Designing a nanobody against a DUF4926 domain-containing protein

A surface that mixes oily and charged side chains asks two things of a binder: to cover the hydrophobic groups snugly, and to leave the charges either paired or in water. The target here, a DUF4926 domain-containing protein from Xanthomonadaceae, poses this problem with methionine and leucine on its strands and acidic and basic residues in the loops nearby.

Target sequence: MSAIRELDVVRVISLEGMRCGLEERYARAPRIGDIAAVVMLLRAPKHADGYLCECVAEDGATCWLATFPRGSIEAVVATP

Starting nanobody: QVQLVESGGGLVRTGGSLRLSCAASGSSSRNYMFKWYRQAPGLQREWIATILTDDRISYASSVEGRFTGSRENEETVYLYLNNLEPEDTAVYYCEVTDLWTMEQYWGQGTQVTVSS

Predicted structure:
């Protein structure tokens, strides 16, 4: 399983451990199968790695912004 | 458990400048996303800026070019208010999101008053 980096494209494969922000401008909560971009790697002492992800609709609007553990996402498009 | 301290508001003439600050504490992960909002009397609260990282800062169109956000460190951000106009008069609020939990916390607000 390759490392996931900022700007990588990922697929949501589980909602276990997911945390979703409550923003009035977001259209919906994450769903399994969603495609998202990693916008930040979350690291802290005594914590497993976390991944802040953004799902963007075709028109450029944010569908959701949410945090996932590594096991709940999978890389979709390999970076060069 | 996250606590916020806002400061920097005050009275300033049209064309003047102020620096607002927001400091967060209490999260063991210290992964914070900061947002600035303002609310004038009788109006709905308006989002004005989001500070996610040093390099990912976004602004509402009403303030872009005049207001600049910056992040001093993991726990402290600033909002520089330049070329202030009377319609910028409002209580300015900081909101912080603990990115580990996605829980949101609000400050008490700081008053900005712009006189003509």

Residues are numbered sequentially along each chain, not by an antibody scheme. Every structure and binding effect described here is a prediction rather than a measurement. Each trial edits the best design so far and is compared with it.

Trial 1. For predicted binding, the edits S28D in CDR1 and Q104N in CDR3 are together neutral. The binder's S28 has no lasting contact, and the aspartate only grazes the target's P45 and K46. The shorter amide at 104 turns a faint contact with the target's E23 into a hydrogen bond, with no evident benefit overall. The starting design stays in place.

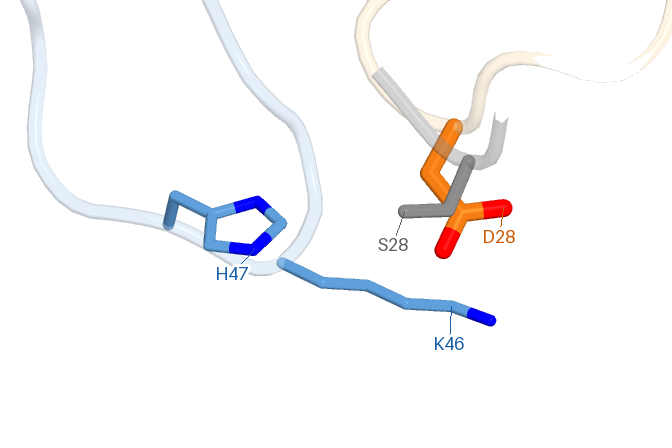
S28D beside the target's K46 and H47, with the old side chain in gray, the new one in orange and target residues in blue. The close-ups each come from a single predicted structure, whose polar contacts are dashed; the text follows the consensus of the predictions, so the two can differ.

Trial 2. The binder with D54A and R56K in CDR2 and W100F in CDR3 is predicted to outbind the starting design. Binder position 54 makes no steady contact either way. K56 still rests on the target's V39 but lacks the arginine's salt bridge to the target's E54. F100 keeps the target's L42 and H47 while trading A48 and D49 for A44, which the binder's S29 now meets too. The smaller ring may suit this loop, but no edit can be credited alone. All three are carried forward.

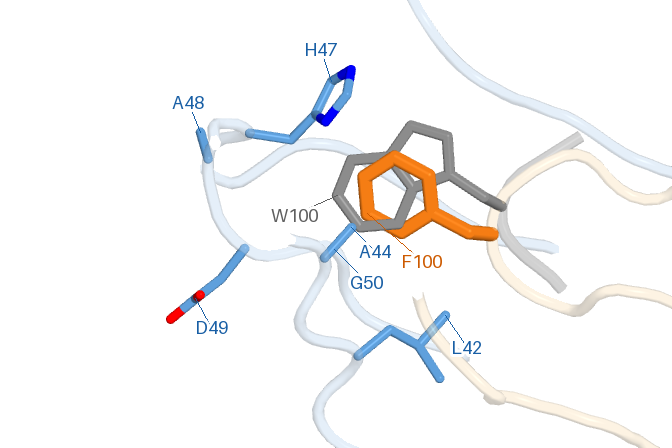
W100F among the target's L42, A44, H47, A48, D49 and G50.

Trial 3. Combining S28D and N31L in CDR1 improves modelled binding. L31 lies against the target's L42, as the asparagine did, but gives up a hydrogen bond to the R43 backbone. D28 brushes the target's H47 instead of P45. Elsewhere, the binder's M102 and Q104 gain contact with the target's E24, while contacts with its A44 and A66 are lost. Pairing leucine with leucine plausibly helps, though the edits are not separated. Both are kept.

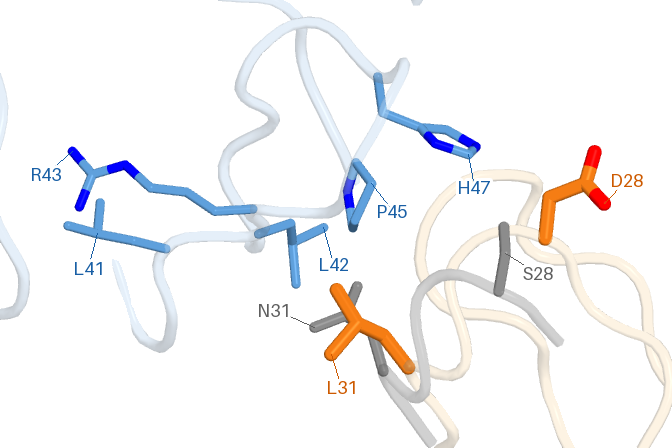
N31L and S28D near the target's L42, R43, P45 and H47.

Trial 4. For computed binding, D98E in CDR3 is beneficial. The edit keeps the negative charge and lengthens the side chain by one carbon. Neither residue has a steady contact with the target, so the contacts do not explain the gain. E98 joins the best design so far.

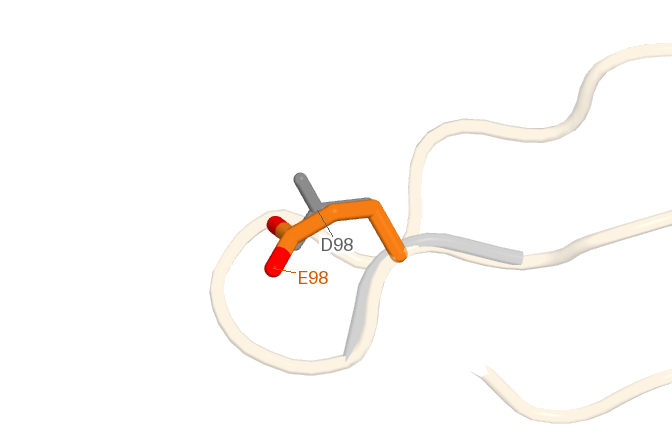
D98E, with no target residue close enough to be drawn.

Trial 5. The binder with K35R in CDR1 and T97I and L99P in CDR3 is predicted to fall far short of the best design so far. The binder's L99 covers the target's M40, L42 and L52; proline retains only L42 and a backbone hydrogen bond to T67. The binder's own L52 also leaves the target's M40 and L52. R35 switches its salt bridge from the target's E24 to E23, near the like-charged R25, and I97 loses a faint contact with E24. Uncovering the hydrophobic patch is a likely cost, and the edits are dropped.

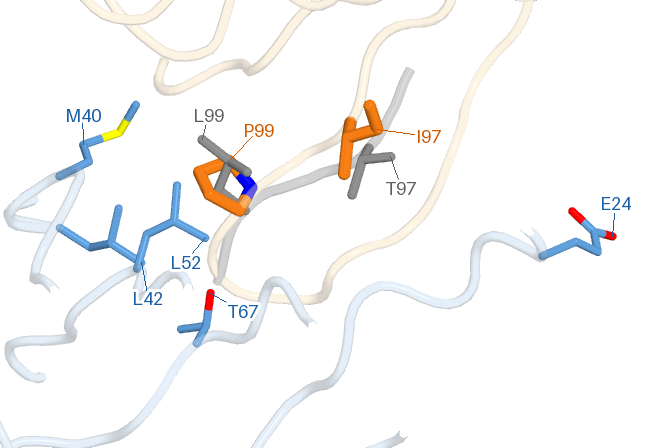
L99P and T97I with the target's E24, M40, L42, L52 and T67.

Trial 6. Making L31A in CDR1 with L99F and F100Y in CDR3 sharply impairs predicted binding. A31 hardly reaches the target's L42. F99 covers the same hydrophobic residues as leucine but loses the backbone hydrogen bond to the target's T67, and the binder's L52 slips off the target's M40 and L52. Y100 adds hydrogen bonds to the target backbone from L42 to A44, which do not rescue what seems a poorer fit. None is kept.

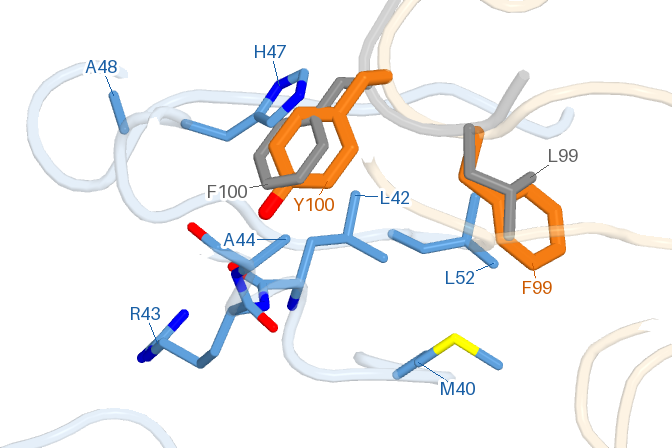
F100Y and L99F against the target's M40, L42, R43, A44, H47 and L52.

Trial 7. For modelled binding, M33L and K35R in CDR1 with F100L in CDR3 are neutral. The binder's M33 lies against the target's E24 and L65, whereas leucine only skims L65. R35 exchanges the salt bridge with the target's E24 for contact with E23 and a hydrogen bond to Y26. L100 holds the target's L42 and H47 but not R43 or A44. The E24 salt bridge thus appears dispensable, at least in this combination. The best design so far is unchanged.

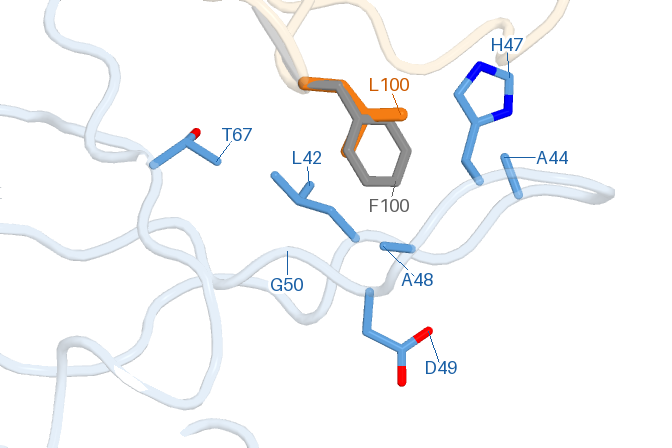
F100L beside the target's L42, A44 and H47.

Trial 8. The binder with T101S in CDR3 is predicted to match the best design so far. Threonine and serine both make only glancing contact with the target's R19, so the missing methyl group probably has little to do at the interface. The binder's Q104 loses contact with the target's E23 at no apparent cost. The edit is not adopted here.

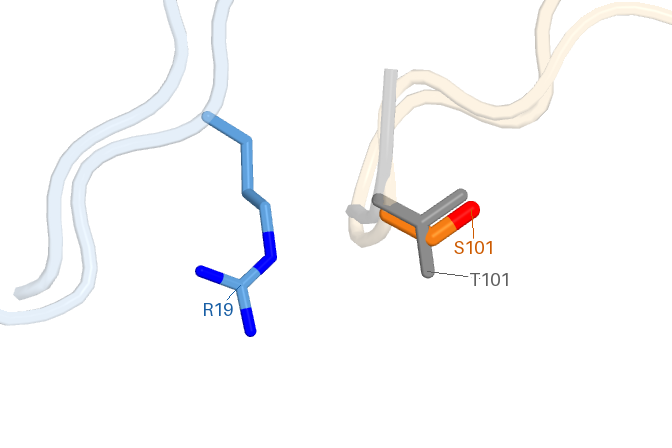
T101S next to the target's R19.

Trial 9. Combining M33Y in CDR1 with T101W and M102N in CDR3 greatly weakens computed binding. The variant cannot be placed reliably on the target, so only the old contacts offer clues. The binder's M102 reaches the target's R19, C20, E24, L52 and T67, a spread that a short, polar asparagine is unlikely to cover. Bulky rings at binder positions 33 and 101 might also crowd the interface. All three edits are discarded.

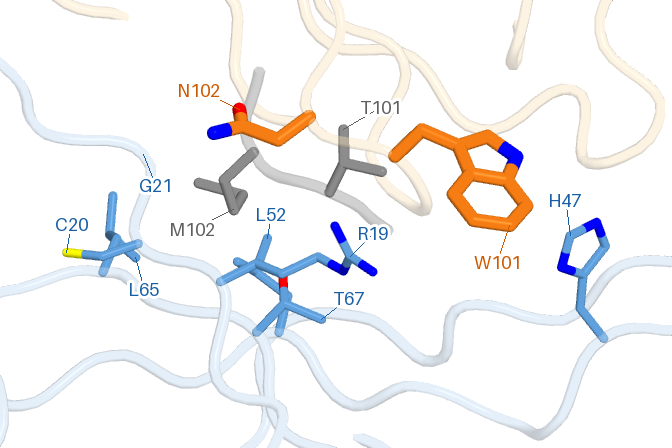
M102N and T101W with the target's R19, C20, G21, L52, L65 and T67.

Trial 10. For predicted binding, L31V in CDR1, L52M in CDR2 and L99I in CDR3 are strongly detrimental. V31 makes only light contact around the target's L42. The binder's residue 52 moves from the target's M40 and L52 to V39 and L65. I99 keeps its hydrophobic partners but loses the backbone hydrogen bond to the target's T67, and the binder's K56 loses its bond to the V39 backbone. All three replacements are hydrophobic, which suggests that shape matters as well as oiliness. They are set aside.

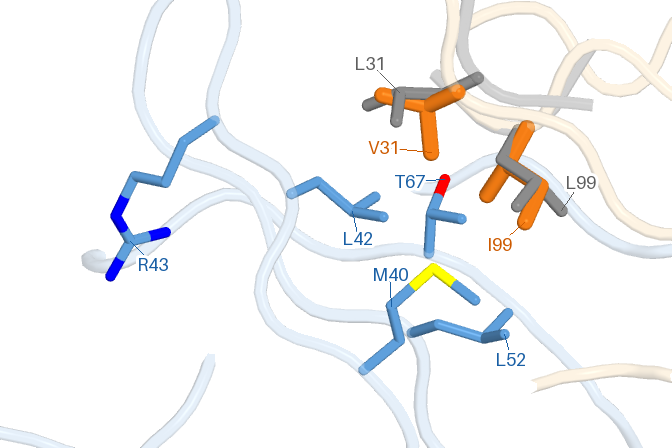
L99I and L31V with the target's M40, L42, R43, L52 and T67.

Trial 11. The binder with K56L in CDR2 and F100W in CDR3 is expected to bind far less well than the best design so far. In that design, K56 forms a salt bridge with the target's E6 and a hydrogen bond to the V39 backbone. A leucine side chain can supply neither, and it scarcely meets V39. W100 keeps the target's L42 but turns from R43, A44 and H47 toward A48, D49 and G50. Either change could be responsible, and neither is kept.

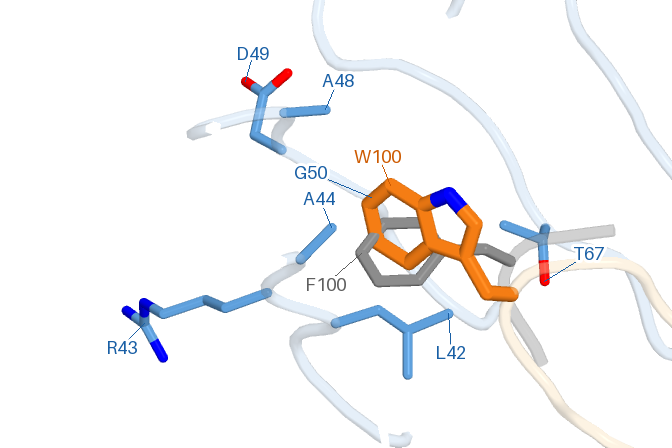
F100W among the target's L42, R43, A44, A48, D49 and G50.

Trial 12. On its own, L99H in CDR3 severely impairs modelled binding. No dependable bound arrangement emerges. The binder's leucine sits against the target's M40, L42 and L52, where a polar ring would probably be a poor match in both shape and chemistry. This single edit shows the position's sensitivity directly, and L99 stays.

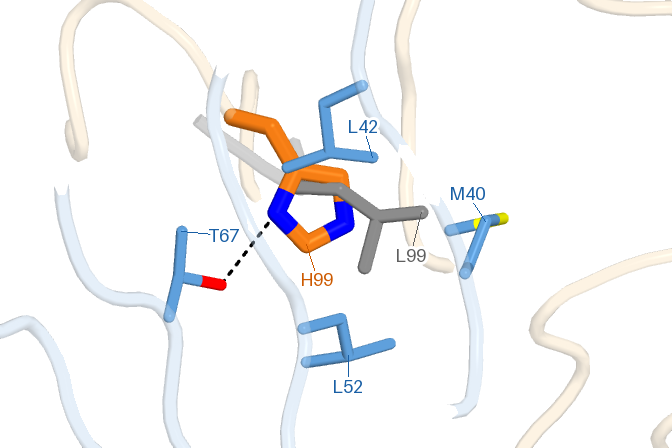
L99H facing the target's M40, L42, L52 and T67.

Trial 13. For computed binding, L52I and K56G in CDR2 are highly detrimental. The variant's position on the target is uncertain. Isoleucine branches closer to the backbone and may not reproduce leucine's fit on the target's M40 and L52, while glycine removes the amine that pairs with the target's E6. Their shares of the loss are unknown, and both are dropped.

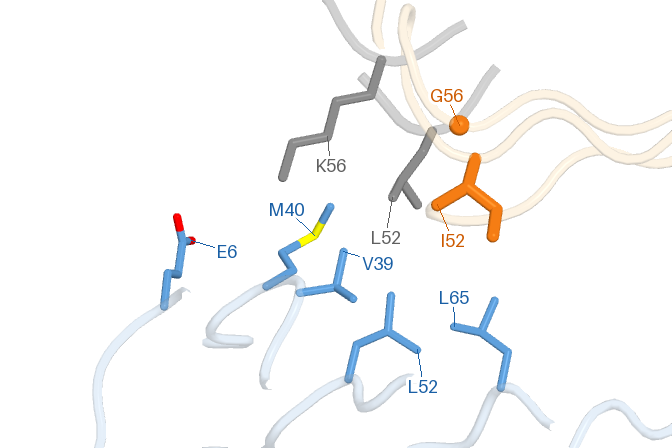
L52I and K56G with the target's E6, V39, M40, L52 and L65.

Trial 14. The binder with F100Y alone in CDR3 is predicted to perform about as well as the best design so far. Tyrosine stays on the target's L42 and H47, replacing contact with R43 and A44 by hydrogen bonds to the L42 and A48 backbone. Such bonds may only repay the cost of taking a hydroxyl out of water. The loss in trial 6 therefore probably involves its other edits. F100 is retained.

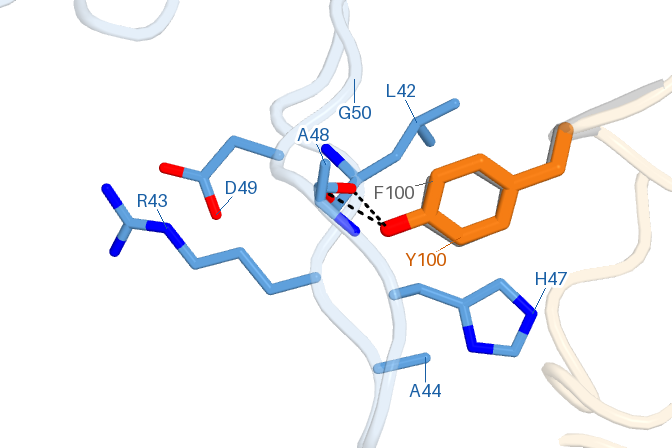
F100Y among the target's L42, R43, A44, H47 and A48.

Trial 15. By itself, F100L in CDR3 leaves predicted binding about where it is. As in trial 7, leucine keeps the target's L42 and H47 and lets go of R43 and A44. An aromatic ring is evidently not required, and covering L42 and H47 may be what counts. Phenylalanine again stays.

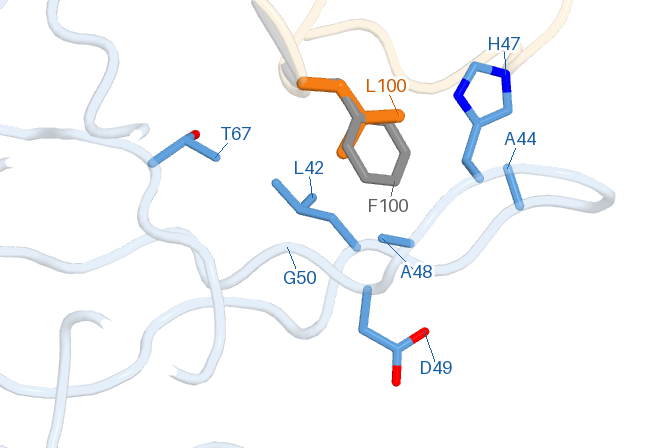
F100L with the target's L42, A44, H47 and A48.

Trial 16. For modelled binding, T53E in CDR2 with T101S and Q104G in CDR3 is beneficial. E53 settles against the target's M40, which threonine only grazes, although it brings a negative charge near the target's E6. S101 still brushes the target's R19, and G104 gives up the contacts with its E23 and E24. Since T101S alone is neutral, the gain may come from fuller coverage of M40 or from the loop flexibility that glycine allows. All three edits are carried forward.

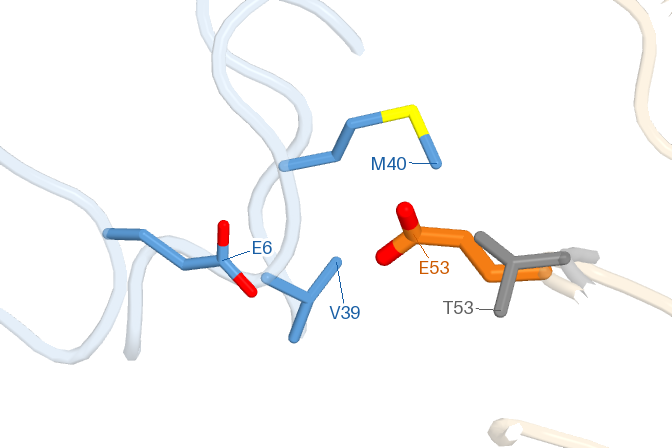
T53E near the target's E6, V39 and M40.

The design from trial 16 is the best overall, with a confidently modelled interface and far better predicted binding than the start. It carries S28D, N31L, T53E, D54A, R56K, D98E, W100F, T101S and Q104G.

Final nanobody: QVQLVESGGGLVRTGGSLRLSCAASGSDSRLYMFKWYRQAPGLQREWIATILEADKISYASSVEGRFTGSRENEETVYLYLNNLEPEDTAVYYCEVTELFSMEGYWGQGTQVTVSS

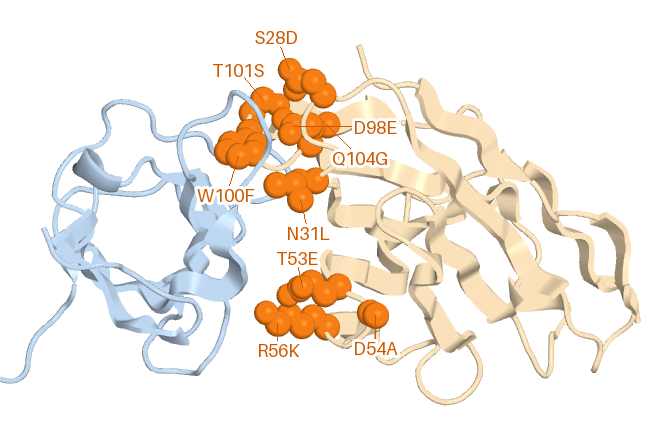
The final complex, with the target in pale blue, the binder in pale orange and the side chains that differ from the start as orange spheres.

The predictions favor a binder that closely covers the target's M40, L42 and L52. Leucine at binder position 99 is central, reaching this whole patch while its backbone bonds to the target's T67. Leucines at binder positions 31 and 52 flank it, and the flexible methionines at 33 and 102 extend the interface toward the target's L65 and R19. At binder position 100, phenylalanine, tyrosine or leucine can cover the target's L42 and H47.

Around this core, the predictions favor the binder's K56, paired with the target's E6 and the V39 backbone, and glutamate at 98 for reasons the contacts do not reveal. Binder positions 35, 101 and 104 appear more forgiving, and extra hydrogen bonds do not guarantee a gain. The clearest thing to avoid is histidine in place of L99. Other replacements for L99 or the binder's L52, smaller side chains at 31, loss of the charge at 56 and a short polar residue at 102 also call for caution, though their poor predictions all come from combined edits.